Shaping a nanobody to a bacterial CRM domain

How does a binder grip a surface where greasy side chains lie among charged ones? This site on a bacterial CRM domain-containing protein mixes methionine and phenylalanine with acids, lysines and hydroxyl groups, spread over helices and loops. A nanobody must cover the nonpolar parts while leaving the polar ones a partner or access to water.

Target sequence: MPLTPKQKQTLKAQAHALHPIVLIGNNGFTDNVKKEIETGLEAHELIKIRMQQTDRESRKETFKMICDTVHAEAIQLVGKVGILYRESARKNKVKK

Starting nanobody: EVQLVESGGGLVQAGGSLRLSCVASGITVSSNTMAWYRQPPGNERDWVATIIDGTAYYADSVKGRFTVSRDNAKNTLYLQMNSLEPEDTATYYCWDGNNHIWGQGTLVTVSS

Backbone model:
Amino acid sequence: MPLTPKQKQTLKAQAHALHPIVLIGNNGFTDNVKKEIETGLEAHELIKIRMQQTDRESRKETFKMICDTVHAEAIQLVGKVGILYRESARKNKVKK
Amino acid sequence: EVQLVESGGGLVQAGGSLRLSCVASGITVSSNTMAWYRQPPGNERDWVATIIDGTAYYADSVKGRFTVSRDNAKNTLYLQMNSLEPEDTATYYCWDGNNHIWGQGTLVTVSS
Repeated sequence: MPLTPKQKQTLKAQAHALHPIVLIGNNGFTDNVKKEIETGLEAHELIKIRMQQTDRESRKETFKMICDTVHAEAIQLVGKVGILYRESARKNKVKK
Repeated sequence: EVQLVESGGGLVQAGGSLRLSCVASGITVSSNTMAWYRQPPGNERDWVATIIDGTAYYADSVKGRFTVSRDNAKNTLYLQMNSLEPEDTATYYCWDGNNHIWGQGTLVTVSS
């Protein structure tokens, strides 16, 4: 489900004022973290997460794996903060 | 020291099956978040599947055809690949998400 570059740019701008709602601690991407991210995406579609890992390559790999596993678009990763987007079925119920 | 060694790749005709193995040392496979990725020739590494706490999650392109499993006694993660298609041709990598270690990869070639 690829976003166009234009769509990604719009989402980056919208995400600027957000604060992280999920923290990825030393235990990494656990089932509890996955559940928190799923809840956040269903509620908000565009969320910001923070990863505590100090190693930059580890944060990049973890962020990619998270986005892949929850079927979310990776919007931006800057430092320890990742921004991800997934269209929510909950917010799309208006269609019928 | 953590090591992951993939094996089981090879040449197979479309419609065929292969089972890949990832033998781990220095970790306990059942305790870590593990994943399979693949890199088609000339392309970026693509996500295939993640296993978290015994539950597997799959890319749409492989769902229903690929199955992740593990043998805790052998500390081994498996990827069963059925109904293989030429677009499944890639080097397949096992990844330990807790220690951020990749295996060396095993090549799967699917011929038409």

All structures here are computed, and every verdict on binding is a prediction rather than a measurement. Residues are numbered sequentially along each chain, without an antibody numbering scheme. Each round makes substitutions in the nanobody and is compared with the parent, the best design so far.

What does Thr50Ser, in CDR2, do to the starting design? Computed binding goes down sharply. The parent's Thr50 hydrogen-bonds to target Thr69 and packs against it, whereas the variant cannot be placed reliably on the target. Serine keeps the hydroxyl but lacks the methyl, which may both fill space and hold the hydroxyl in position.

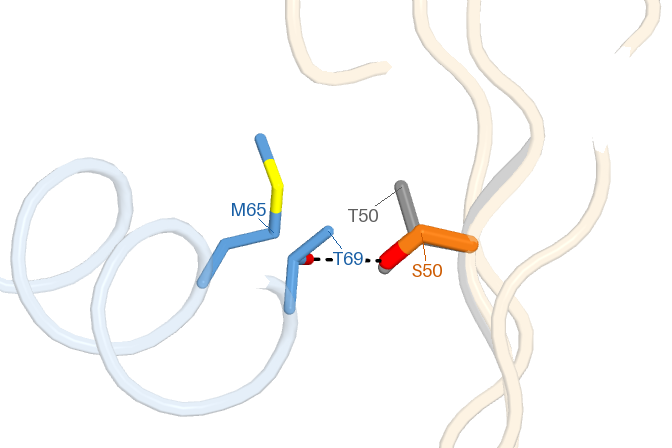
Thr50Ser beside target Met65 and Thr69, with the old side chain gray, the new one orange and target residues blue. The close-ups each come from a single predicted structure, whose polar contacts are dashed; only those that persist from model to model count as bonds in the text.

How does Thr33Ile/His100Tyr, spanning CDR1 and CDR3, compare? It is a poorer predicted binder. Thr33 hydrogen-bonds to the backbone of target Phe29 and rests against target Met65. Isoleucine, with no hydroxyl, only leans on Phe29, and the binder's Thr50 also stops packing against target Thr69. Tyr100 meets target Ser58 as histidine did, so position 33 is the likelier cause, though the pair cannot prove it.

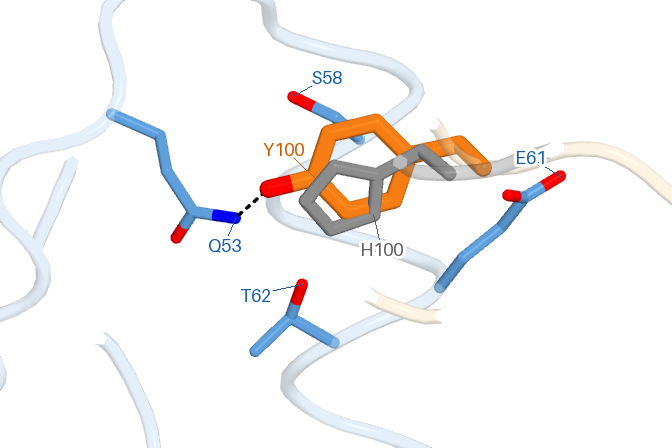
His100Tyr with target Gln53, Ser58, Glu61 and Thr62.

What follows from Gly97Ala in CDR3? Computed binding goes up, and this design becomes the parent. Glycine only grazes target Thr62, while alanine settles against target Met65. A methyl group suits that nonpolar side chain and may also restrain the loop.

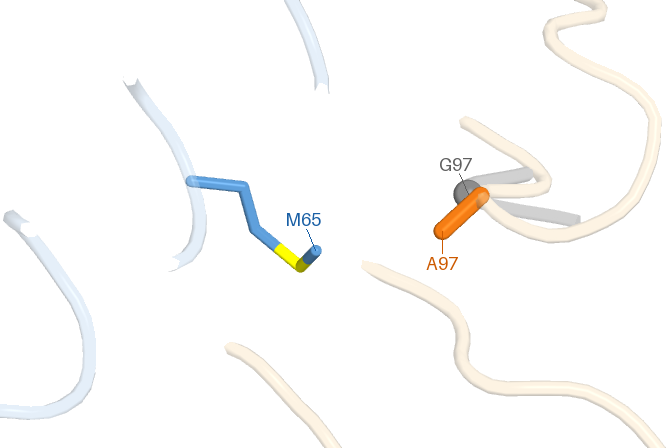
Gly97Ala next to target Met65.

How does the new parent respond to Thr33Phe/His100Asn? The result is a much poorer predicted binder. No dependable pose emerges, so there are no new contacts to compare with the old. Phenylalanine is bulky and cannot make threonine's hydrogen bond to the target backbone, but this round alone cannot divide the blame.

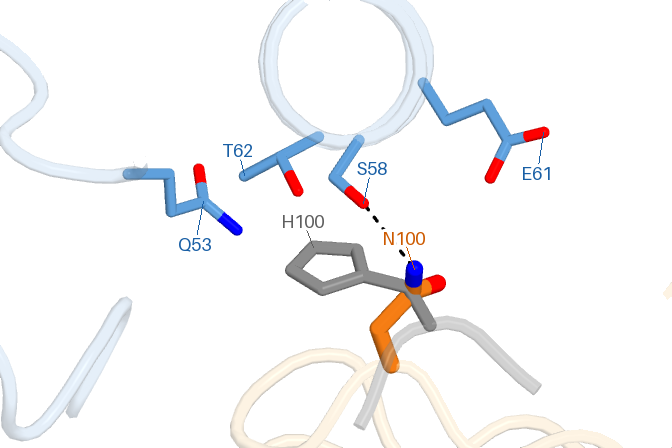
His100Asn among target Gln53, Ser58, Glu61 and Thr62.

What is the effect of Thr55Gly in CDR2? Computed binding stays about level, and the parent is retained. Neither residue has a lasting contact with the target. The binder's Asp53 is no longer close to the like charge of target Asp31, but that relief brings no evident gain here.

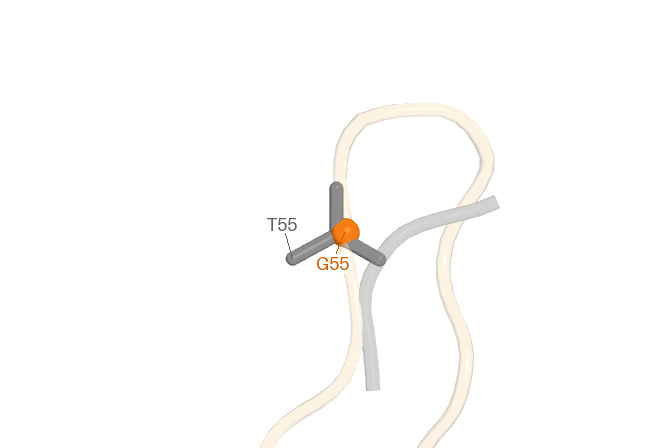
Thr55Gly, with no target residue near enough to draw.

What does His100Asn do by itself? Computed binding is essentially unchanged, so histidine stays. Asparagine preserves the packing against target Ser58 and adds a hydrogen bond to it, perhaps merely replacing one with water. This points to Thr33Phe as the main trouble in the earlier pairing.

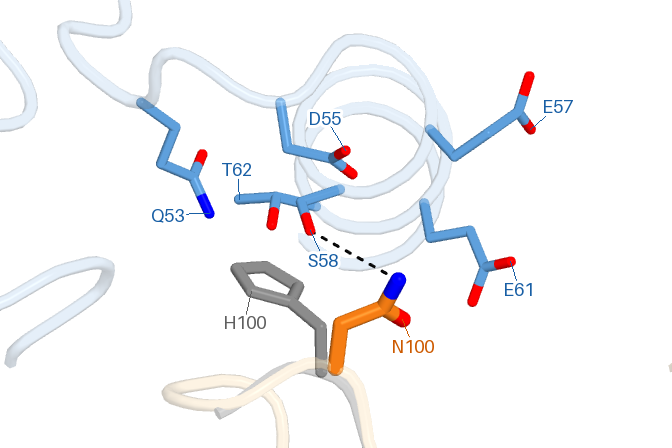
His100Asn with nearby target residues including Glu57, Ser58 and Glu61.

Where does Trp95Leu/His100Leu, both in CDR3, leave the design? Computed binding goes down a long way. Trp95 lies across target Glu61 and Met65, whereas leucine holds no steady contact. Leu100 still meets target Ser58. The loss of tryptophan's broad ring is the likelier explanation, although neither substitution is tested alone.

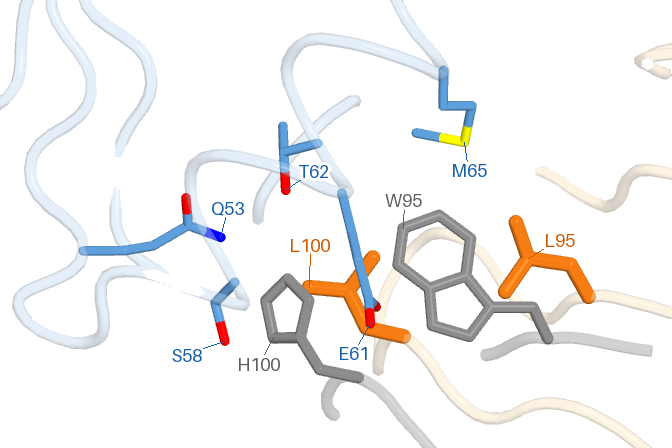
Trp95Leu/His100Leu with target Ser58, Glu61, Thr62 and Met65.

What comes of Val29Ile/Thr33Phe, both in CDR1? This is a far poorer predicted binder. The binder's residue 29 makes no stable target contact in either form. Phe33 packs against target Phe29 and Met65 but gives up the backbone hydrogen bond, while the binder's Tyr37 gains one to target Asp68. Nonpolar contact at position 33 seems an inadequate replacement for the small hydroxyl-bearing side chain.

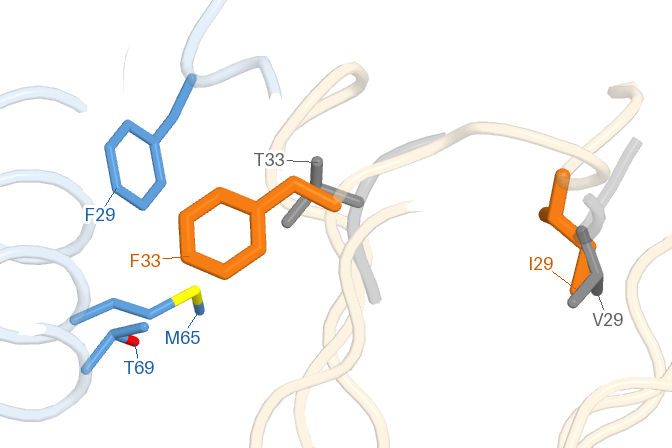
Val29Ile/Thr33Phe with target Phe29, Met65 and Thr69.

How does Tyr57Leu/Ala97Gly fare? Computed binding goes down. Tyr57, in CDR2, spans target Lys34 and Thr69, but leucine reaches only Lys34. Gly97 gives up the contact with target Met65, undoing the earlier substitution. The binder's Tyr37 again bonds to target Asp68 without rescuing the design. Either loss of packing could contribute.

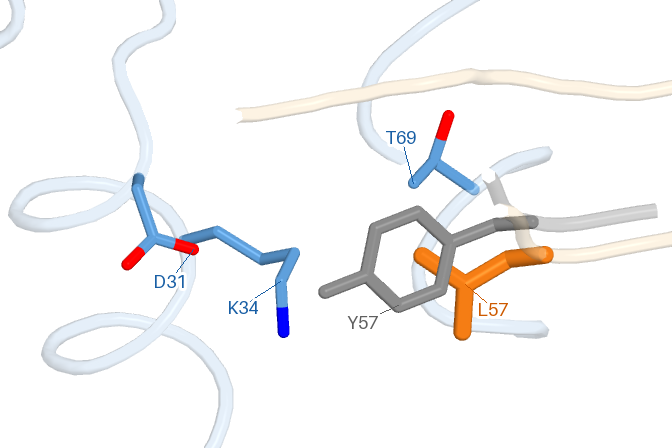
Tyr57Leu near target Asp31, Lys34 and Thr69.

What about Trp95Tyr/Ala97Tyr in CDR3? The variant is a poorer predicted binder. Tyr95 keeps target Met65 but loses Glu61, while Tyr97 extends beyond Met65 to target Gly28, Phe29 and Thr62. Elsewhere in the binder, Tyr37 meets Met65, Tyr57 hydrogen-bonds to target Asp31, and Asp53 is no longer near that acid. These gains may fail to offset the smaller ring at 95, or the bulk at 97 may strain the fit.

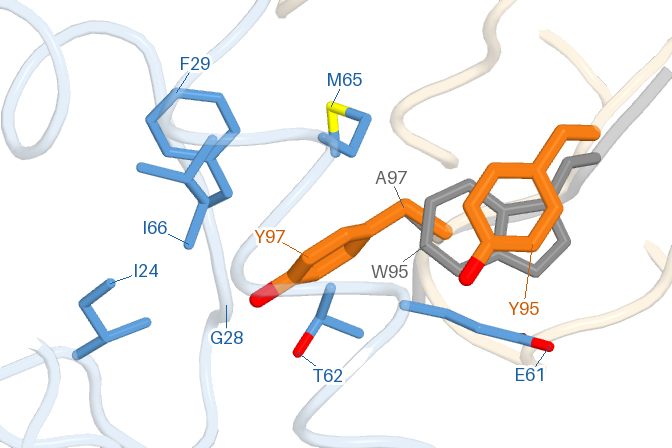
Trp95Tyr/Ala97Tyr with target Gly28, Phe29, Glu61, Thr62 and Met65.

What happens with Val29Ile alone? It gives a better predicted binder and is carried forward as the parent. Neither valine nor isoleucine holds a contact with the target, so the contacts do not explain the gain; the extra carbon might help support CDR1 from within. The result also implicates Thr33Phe in the earlier CDR1 pair.

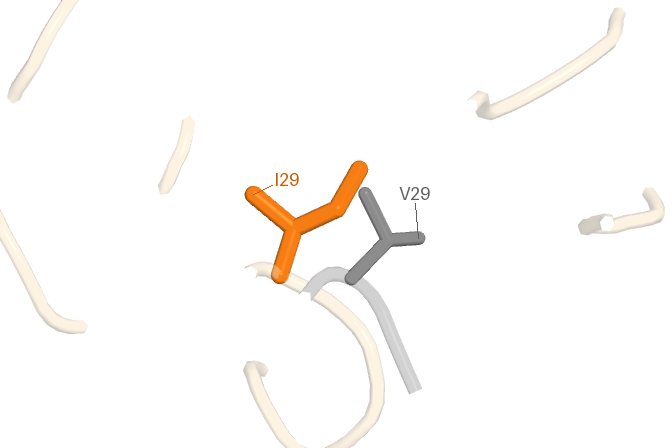
Val29Ile, with no target residue within drawing range.

How does this parent take Thr33Tyr? Computed binding goes down steeply. Tyrosine lies along target Gly28, Phe29 and Thr30, but both the backbone hydrogen bond and the contact with target Met65 disappear. Its hydroxyl is presumably too far out to replace threonine's. Every replacement tried here is larger and accompanies a loss, suggesting that both size and hydroxyl placement matter.

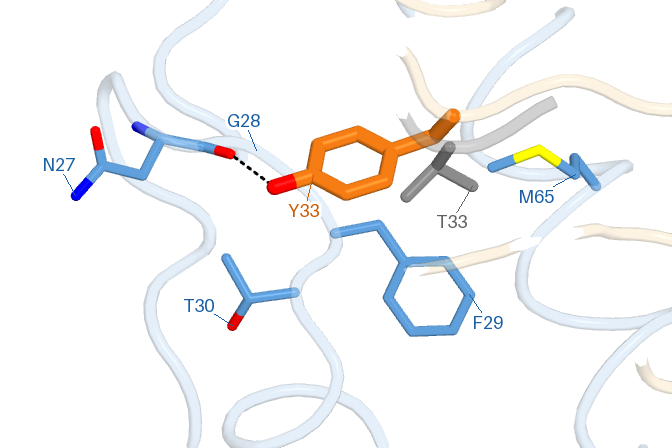
Thr33Tyr beside target Gly28, Phe29, Thr30 and Met65.

What does His100Ser do? Computed binding holds roughly steady, and the parent stands. Serine trades histidine's packing against target Ser58 for a hydrogen bond to the same residue. Together with the asparagine result, this suggests a position that accepts neutral polar side chains of different sizes.

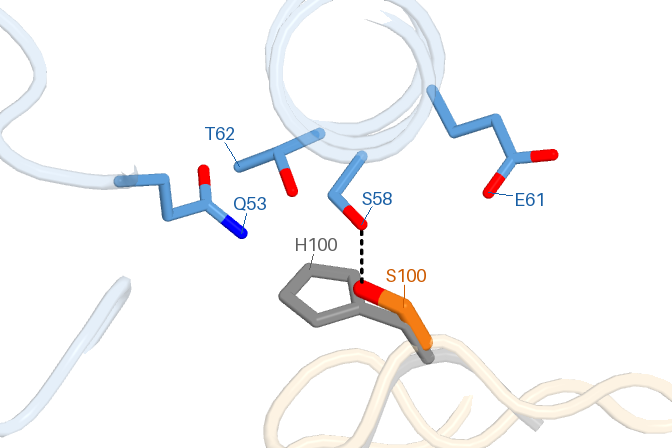
His100Ser with target Gln53, Ser58, Glu61 and Thr62.

What is the outcome of Ile52Thr/Thr55Gly in CDR2? Computed binding goes up, and both substitutions pass into the parent. Ile52 packs against target Phe29, Thr30, Asp31 and Lys34; threonine touches only Asp31 but hydrogen-bonds to it. Gly55 brushes the same residue, and the binder's Asp53 exchanges its like-charge encounter for a hydrogen bond to the Asp31 backbone.

A hydroxyl plausibly suits this acid better than a hydrocarbon does. Thr55Gly was neutral on an earlier parent, which hints that Ile52Thr matters, but the two may work together.

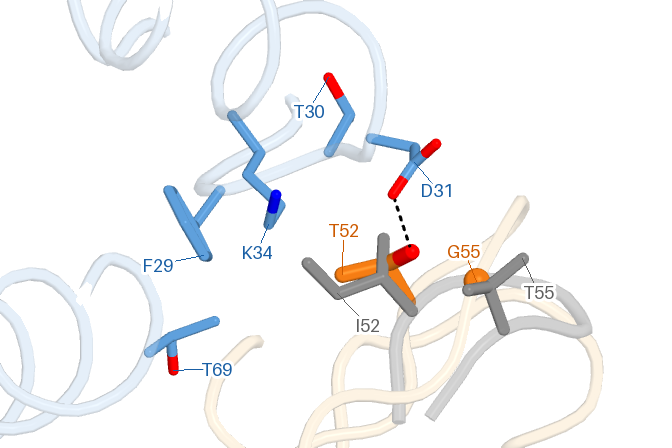
Ile52Thr/Thr55Gly with target Phe29, Thr30, Asp31, Lys34 and Thr69.

How does Gly55His/His100Asp compare with that design? It is a much poorer predicted binder. The parent's light touch on target Asp31 and its packing against target Ser58 give way to an uncertain pose. Histidine could crowd the CDR2 turn, and aspartate could be repelled by target acids such as Glu61. The pair leaves both possibilities open.

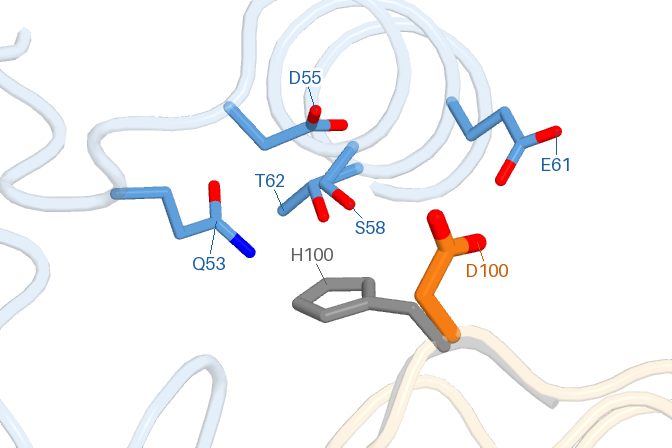
His100Asp laid onto the parent's pose, near target Asp55, Ser58 and Glu61.

What results from Gly54Asn in CDR2? Computed binding goes down heavily. Gly54 only skims target Asp31, and with asparagine the complex has no trustworthy arrangement. The turn may need a backbone shape that glycine adopts most easily, or there may be no room for a side chain so near the target.

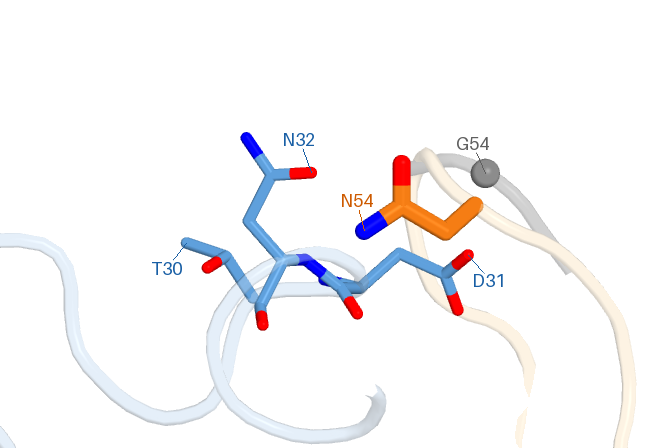
Gly54Asn laid onto the parent's pose, beside target Thr30, Asp31 and Asn32.

What does Ala97Gly do on this parent? Computed binding remains about the same, so alanine is kept. By now Ala97 has only a glancing contact with target Met65. Glycine grazes target Thr62 instead, and the binder's Trp95 gains a hydrogen bond to target Glu61, which may compensate. The methyl's earlier benefit appears to depend on the surrounding design.

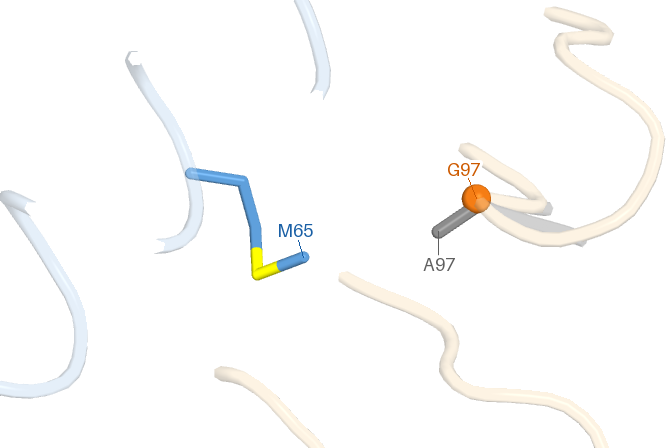
Ala97Gly beside target Met65.

The best design overall carries Val29Ile/Ile52Thr/Thr55Gly/Gly97Ala. It is a far better predicted binder than the starting nanobody, and its interface is modelled with confidence.

Final nanobody: EVQLVESGGGLVQAGGSLRLSCVASGITISSNTMAWYRQPPGNERDWVATITDGGAYYADSVKGRFTVSRDNAKNTLYLQMNSLEPEDTATYYCWDANNHIWGQGTLVTVSS

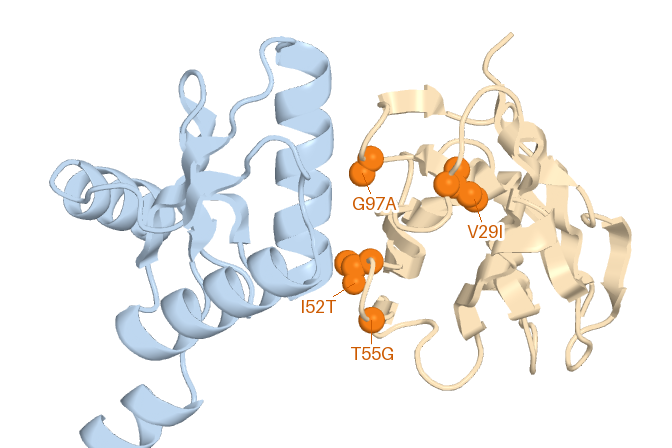
The whole final complex, with the target pale blue, the binder pale orange and side chains that differ from the start as orange spheres.

What, then, does this target want? The predictions favor small, well-placed hydrogen-bonding groups: the binder's Thr33 at the backbone of target Phe29, Thr50 at target Thr69, and Thr52 at target Asp31. In the final model, the binder's Asp53 also bonds to that acid's backbone, and Tyr57 makes a further hydrogen bond to the same residue.

Aromatic side chains supply the broad packing, with the binder's Trp95 over target Glu61 and Met65, and Tyr57 over target Lys34 and Thr69. Two framework residues take part but are never varied: Trp47 covers target Asp68, Thr69 and His71, and Trp102 packs against and hydrogen-bonds to target Glu61.

Elsewhere in the binder, the predictions favor isoleucine at 29, glycine at 54, glycine at 55 alongside Thr52, and a small residue at 97, while 100 accepts histidine, asparagine or serine. They argue against bulk at 33, serine at 50 and asparagine at 54. Less certainly, because these come only in pairs, they disfavor smaller side chains at 57 and 95, histidine at 55, tyrosine at 97 and an acid at 100. On this surface, touching more residues does not by itself make a better predicted binder.